# Recognizing a nonpolar helical patch on TsaE

A phenylalanine at the end of a helix lies amid the binding site on TsaE, the ATPase subunit of the bacterial tRNA threonylcarbamoyltransferase complex. Other phenylalanines and isoleucines join it in a nonpolar patch with a polar rim.

Target sequence: MIIKANLDNLDLVVNEFGDNGIYLLQGDLASGKTTLVNKIANKKLNQKAISPTFSVLNTYKNDTNTIYHYDIYQKGTKVFIENGLFENLFNDGLHLIEWADDDFIKILEQFALEYKIVKISTNNEGRLYEFS

Starting binder, an 85-residue minibinder: MSDLARLLRALRRFLIYYQYLSDDHPDKIREAAEEVRRAARGGDPEIEELLRELEEDSNSDPETRERLAERHSEAIRALRRAERA

Predicted starting complex, target first:
């Protein structure tokens, strides 16, 4: 499924995210991964999301929903495991992972964690969001 | 059935540490194995055999460790399906 959107209609993309599940956000630097997470957190929790570049994980929650926001870019999958964060993926909630690598995906499949990939690309008129 | 969930969590942690941390974190693997033994209450011969096999092979090359971890991950997936039922 492919959705064309910009900041004005990004809700079209946000509405495709459930309250639970694992989503791998793929795209080059400046593709809008963190912007999408911020929109999701605002819509579902009325909260602002900030990239967890150095913390690896930021958690946002209200009475009903929890969003786990991960960034694997700086530390990689091995440090993610060393910090004990793998177990967090089994908690209920919405898991949004920026910069997941092939090792990360192998781990998800090894332990039968279902996931979806959201590929973000840019064109002259906005962004394309491909859900798979 | 909460005991099964605790055992499943401990087993997952042990397998992932075995597969990815064996080269430089032997203490974490040992601690994870002890947690599995506690969750299994020390009496499950299949769990003890799994731990013994993987602890003895912790110095294996990364491809061997991945193969062993994948073989035992099927057992983990089966336990997870049973927990969800």
């Amino acid at each position: 499924m492919i959705i064309k959107a910009n900041l004005d209609n990004l809700d079209l993309v946000v509405n495709e995210f459930g309250d639970n599940g694992i989503y791998l956000l793929q795209g080059d630097l400046a593709s809008g991964k963190t912007t999408l997470v911020n929109k999701i957190a605002n819509k579902k929790l009325n909260q602002k999301a900030i990239s967890p570049t150095f913390s690896v994980l930021n958690t946002y929650k209200n009475d009903t929903n929890t969003i786990y926001h991960y960034d694997i870019y700086q530390k990689g999958t091995k440090v993610f495991i060393e910090n004990g964060l793998f177990e967090n993926l089994f908690n209920d909630g919405l898991h949004l992972i920026e910069w997941a690598d092939d090792d990360f995906i192998k781990i998800l499949e090894q332990f039968a964690l279902e996931y979806k990939i959201v590929k973000i690309s840019t064109n002259n008129e906005g962004r394309l969001y491909e859900f798979s | 059935m909460s005991d099964l969930a605790r055992l499943l969590r401990a087993l997952r942690r042990f397998l992932i540490y075995y597969q990815y941390l064996s080269d430089d974190h032997p203490d974490k693997i040992r601690e994870a194995a002890e947690e599995v033994r506690r969750a299994a209450r020390g009496g499950d011969p299949e769990i003890e055999e799994l731990l013994r096999e993987l602890e003895e092979d912790s110095n294996s090359d990364p491809e061997t460790r991945e193969r062993l971890a994948e073989r035992h991950s099927e057992a983990i997936r089966a336990l997870r399906r049973a927990e969800r039922a």

That phenylalanine is the target's F111, and the patch includes I81, F86, F90 and I107. The binder covers it with helices 1 and 4, while the loop after helix 1 meets the target's K78 and E82. All structures and binding effects described here come from computation, not experiment. Substitutions are always in the binder, and each trial is compared with the working design, the best so far.

## Helices 1 and 4 near F90 and F111

The first trial, R80M, is predicted to improve binding. The helix 4 arginine packs on the target's F90 and hydrogen-bonds to the backbone of F111 and A112; methionine keeps only the packing. An uncharged, flexible chain may suit the aromatic ring well enough to offset the lost bonds. M80 enters the working design.

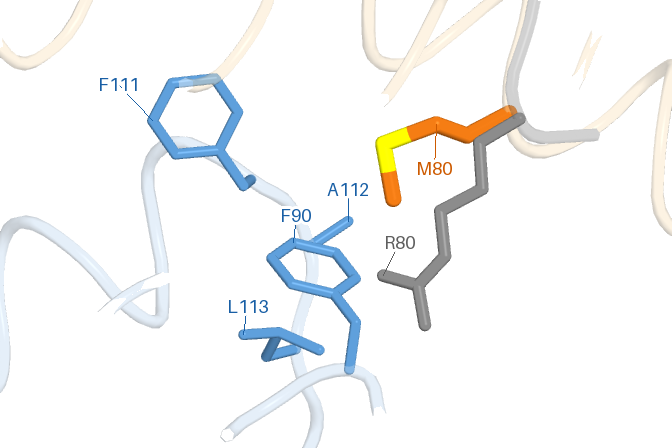
R80M beside the target's F90, F111 and A112, with the old side chain gray, the new one orange and target residues blue. Dashes in these pictures mark polar contacts in a single prediction; the text follows the consensus of the predictions, so the two can differ.

H72L, also in helix 4, comes out far ahead in the prediction and is carried forward. Neither side chain steadily touches the target. Elsewhere, the binder's R13 gains packing on F86 and its Y20 on D103, while its E66 loses a salt bridge to K106. Leucine may stabilize or reseat the helices, an indirect effect that the contacts cannot establish.

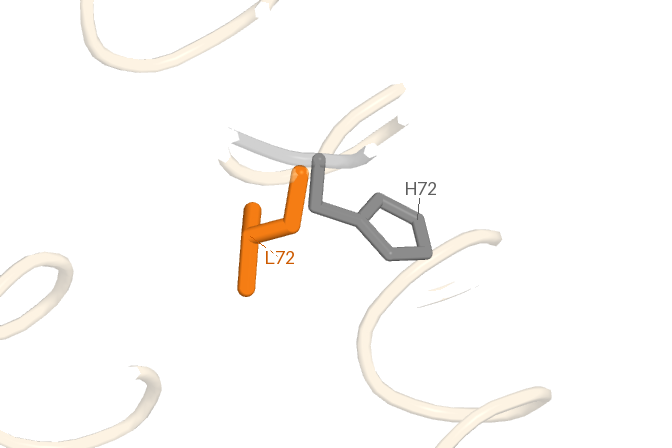
H72L, with no target residue near enough to show.

L15R underperforms badly in silico. Both side chains pack on the target's F111 from helix 1, but with arginine the binder's Q19 loses its hydrogen bond to Q110, and the R13 and Y20 contacts just gained disappear. A long, charged side chain probably fits poorly at this nonpolar spot. L15 stays.

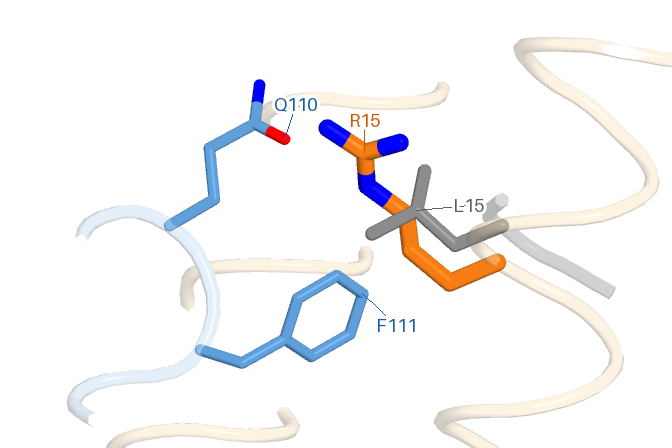
L15R near the target's Q110 and F111.

## The Q110 backbone, the core and an outlying loop

R9Y/R77K is predicted to be damaging and is not kept. In helix 1, tyrosine packs on the target's E87 as arginine does. In helix 4, R77 hydrogen-bonds to the Q110 backbone and rests on F111 and A112, whereas lysine only grazes Q110. The binder's S73 also loses its bond to Q110, and M80 leaves F90. This trial alone cannot divide the blame.

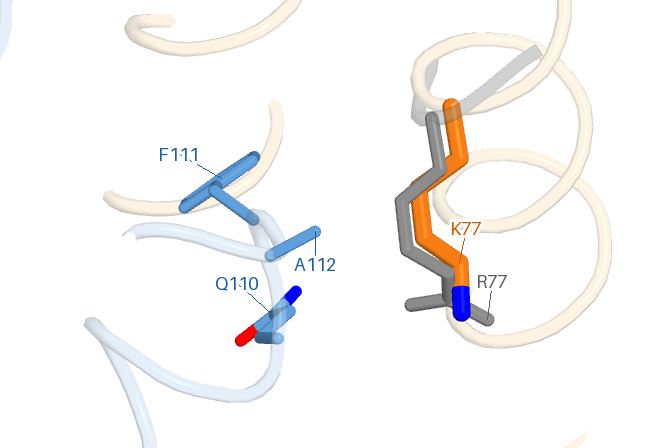
R77K, from R9Y/R77K, with the target's Q110, F111 and A112.

P62E/R77K comes out behind in the prediction and is set aside. Position 62, in helix 4, has no steady target contact with either residue. Lysine again loses the backbone bond, and the S73 bond goes too. The repetition suggests that charge cannot replace arginine's reach and hydrogen-bonding geometry, although R77K is never tested alone.

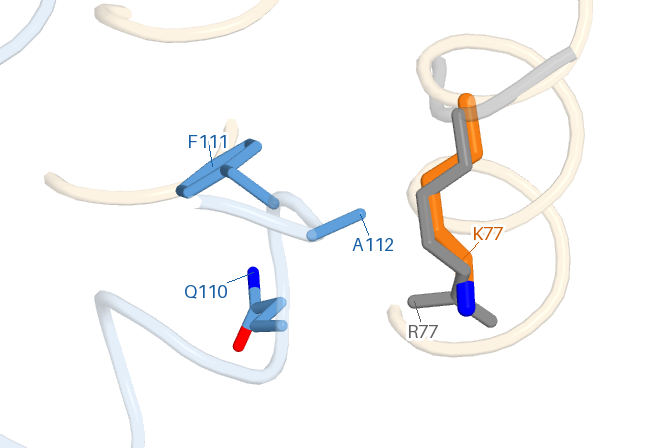
R77K, from P62E/R77K, facing the target's Q110, F111 and A112.

I16L is predicted to be tolerated, with essentially no change. From the middle of helix 1, either isomer packs on the target's I81, F86, I107 and F111, so this hollow seems to accept both shapes. The binder's L21 loses contact with I81 and its S73 the bond to Q110, at no evident net cost. I16 remains for now.

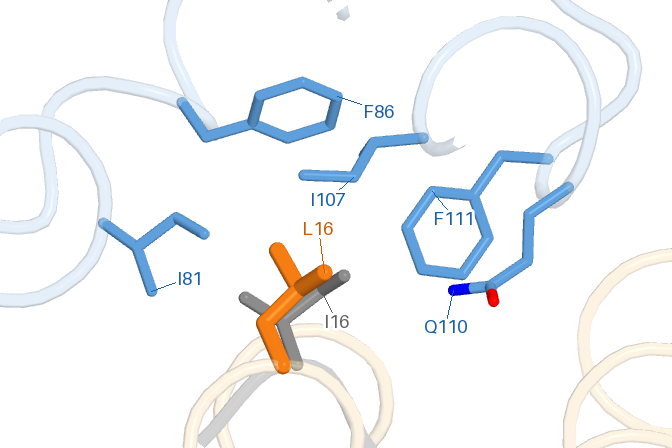
I16L among the target's I81, F86, I107 and F111.

N59G comes out level in the prediction and is not adopted. Neither residue steadily contacts the target from this binder loop, and glycine's extra flexibility appears to matter little.

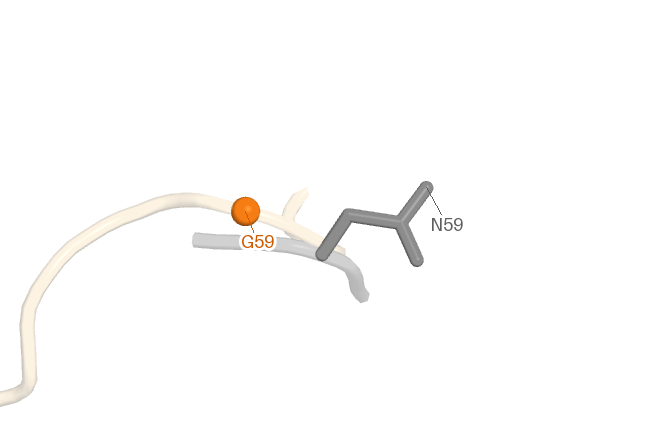
N59G, with no target residue within drawing distance.

## Around E87, F90 and the end of the F111 helix

R12Q/K28E is predicted to impair binding severely and is discarded. R12, in helix 1, forms a salt bridge with the target's E87 and packs on F86, F90 and F111; K28, in helix 2, just brushes E82. The variant has no reliably modelled pose, so its contacts cannot be read. Losing the salt bridge and placing an acid near E82 are both plausible causes.

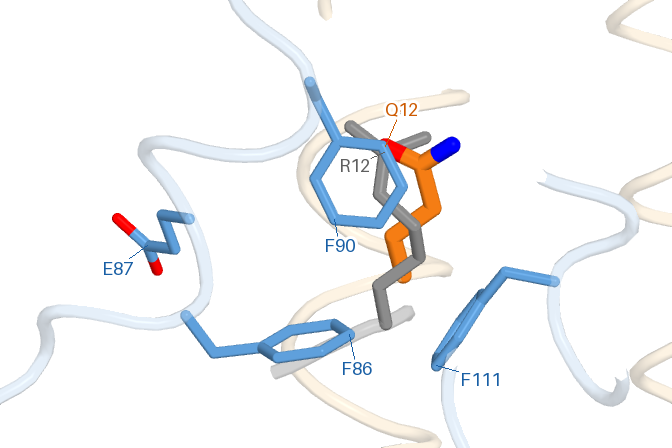
R12Q, from R12Q/K28E, with the target's F86, E87, F90 and F111.

R9Y on its own underperforms in silico, so R9 stays. Tyrosine still packs on the target's E87, but the binder's R13 loses contact with F86. Removing a positive charge beside a glutamate may be the cost. This substitution could therefore account for some or all of the R9Y/R77K result.

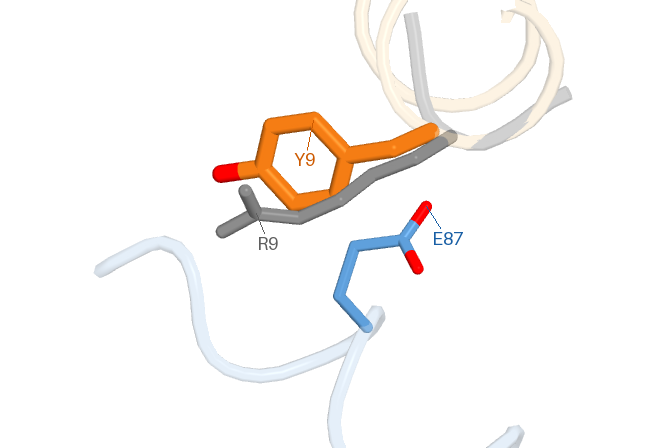
R9Y next to the target's E87.

M80A falls far behind in the prediction. Alanine gives up methionine's packing on F90 and hardly reaches A112. Helix 1 contacts rearrange too: R12 trades its E87 salt bridge for a bond to the F111 backbone, R13 takes over that bridge, and L15 leaves F111. With R80M, this suggests that position 80 needs length as well as nonpolar character. M80 is retained.

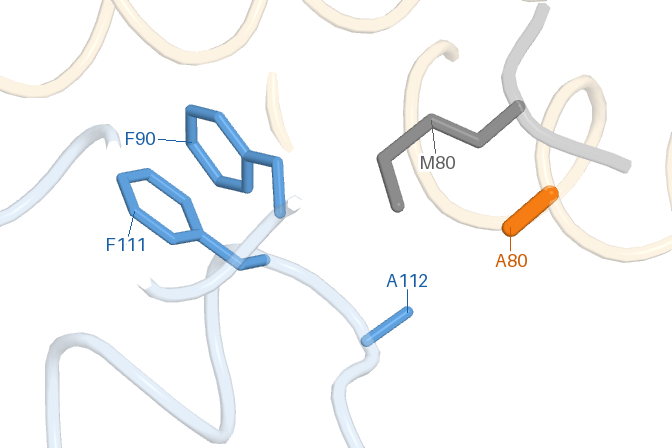
M80A near the target's F90, F111 and A112.

R9K/R77H is predicted to be strongly damaging and is dropped. Lysine preserves the charge and the E87 packing. Histidine keeps the Q110 backbone bond and F111 contact but loses A112, while the binder's S73 and R13 lose Q110 and F86, respectively. Keeping the backbone bond is evidently not enough, though neither substitution can be singled out.

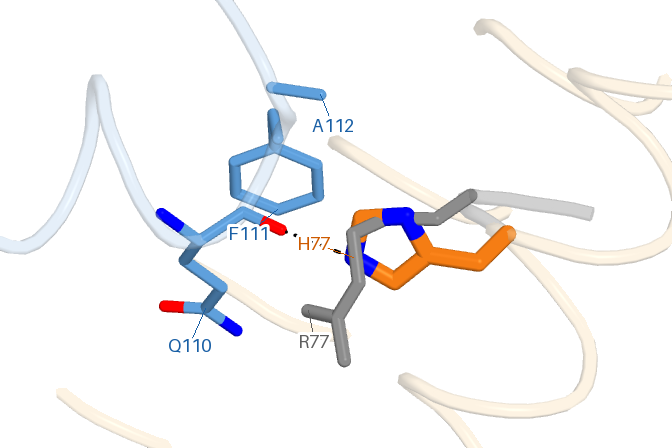
R77H, from R9K/R77H, beside the target's Q110, F111 and A112.

R9Y/S73E underperforms by a wide margin in silico and is not kept. Tyrosine now touches F90 as well as E87. In helix 4, glutamate merely packs on Q110 where serine forms a hydrogen bond; the binder's I76 loses F111, and R77 its backbone bond. Since the loss exceeds that of R9Y alone, the larger, charged glutamate probably adds to it by unsettling helix 4.

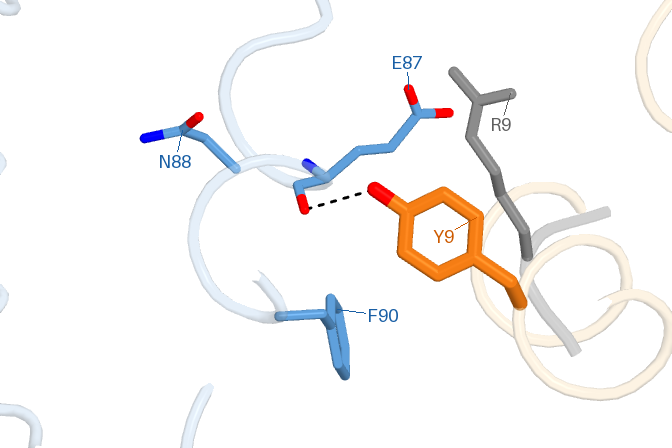
R9Y, from R9Y/S73E, with the target's E87, N88 and F90.

## The Q110 side chain and the periphery

Q19K is predicted to impair binding sharply, and Q19 stays. Lysine in helix 1 still hydrogen-bonds to the target's Q110. The binder's L15 and S73 gain contacts with that residue, while Y20 loses D103. These shifts do not clearly explain so large an effect; one possibility is that neutral glutamine is cheaper to bury than a charge.

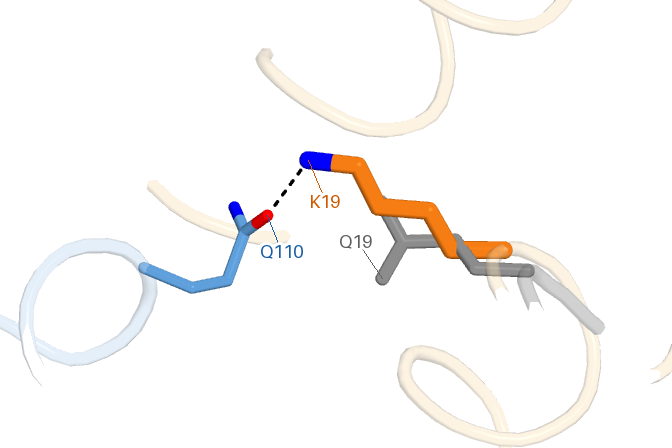
Q19K opposite the target's Q110.

E66D makes no appreciable difference in silico and is not adopted. This helix 4 position lost its salt bridge to the target's K106 with H72L, and neither acid now makes steady contact, which probably explains why shortening it matters little.

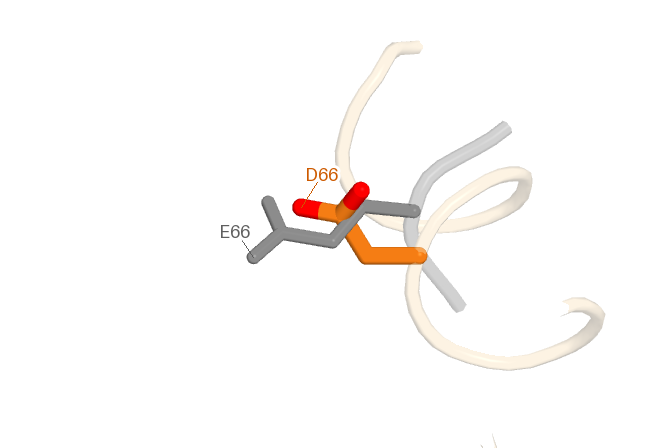
E66D, with no target residue close enough to appear.

## The I81 side of the patch

I16L/D57N is predicted to be advantageous and becomes the working design. Leucine again keeps isoleucine's contacts with I81, F86, I107 and F111, while the binder's R13 loses F86 and its L21 loses I81. Position 57, in helix 3, has no steady target contact before or after. Because I16L alone is neutral, the gain presumably comes from D57N or the combination, for reasons the contacts do not reveal.

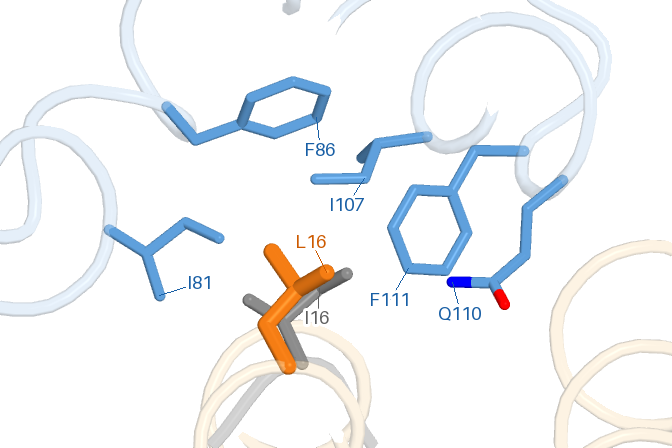
I16L, from I16L/D57N, against the target's I81, F86, I107 and F111.

L21F/R77P comes out far behind in the prediction and is not retained. In the loop, phenylalanine touches the target's I81 and E82 where leucine touches K78 and E82. Proline loses the Q110 backbone bond and only skims A112. The binder shifts, breaking the salt bridge from R12 to E87 and drawing L16 off I81. Proline may distort helix 4, but the bulkier ring could also contribute.

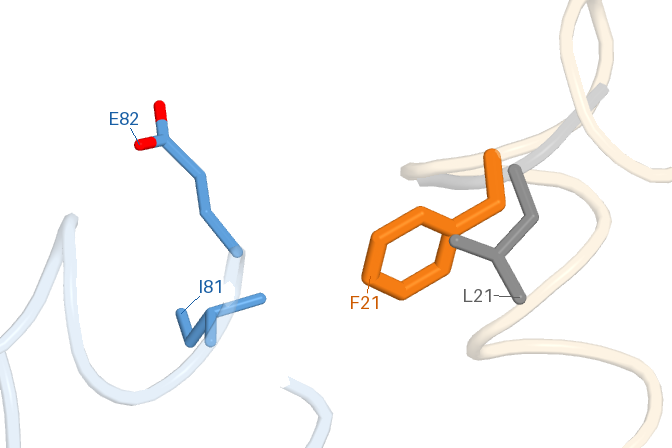
L21F, from L21F/R77P, near the target's I81 and E82, with the old binder superposed on the new pose.

## The interface as a whole

The best design carries I16L/D57N/H72L/R80M. It far outperforms the start in silico, and its interface is modelled with confidence.

Final sequence: MSDLARLLRALRRFLLYYQYLSDDHPDKIREAAEEVRRAARGGDPEIEELLRELEENSNSDPETRERLAERLSEAIRALMRAERA

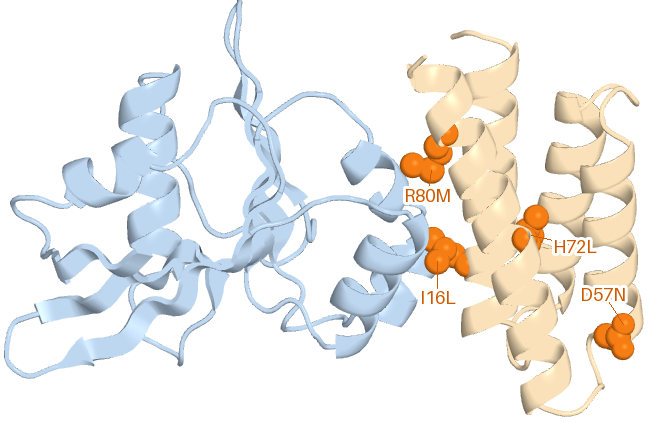
The final complex, with the target pale blue, the binder pale orange and side chains that differ from the start as orange spheres.

The predictions favor nonpolar cover for the target's patch: binder L15 and I76 on F111, leucine or isoleucine at 16 amid I81, F86, I107 and F111, and a long, uncharged M80 on F90. Binder Y17, Y20 and L21 extend this packing along the I81 side. Away from the target, they also favor L72 and, alongside L16, N57.

At the rim, they favor binder R9 and R12 near E87, neutral Q19 on Q110 and a small S73 nearby. R77 belongs against the Q110 backbone, although the evidence for R12 and R77 comes only from paired substitutions. Binder D24 pairs with K78, and H25 hydrogen-bonds to E82. The predictions argue against arginine at 15, lysine at 19, tyrosine at 9, alanine at 80 and, less directly, glutamate at 73.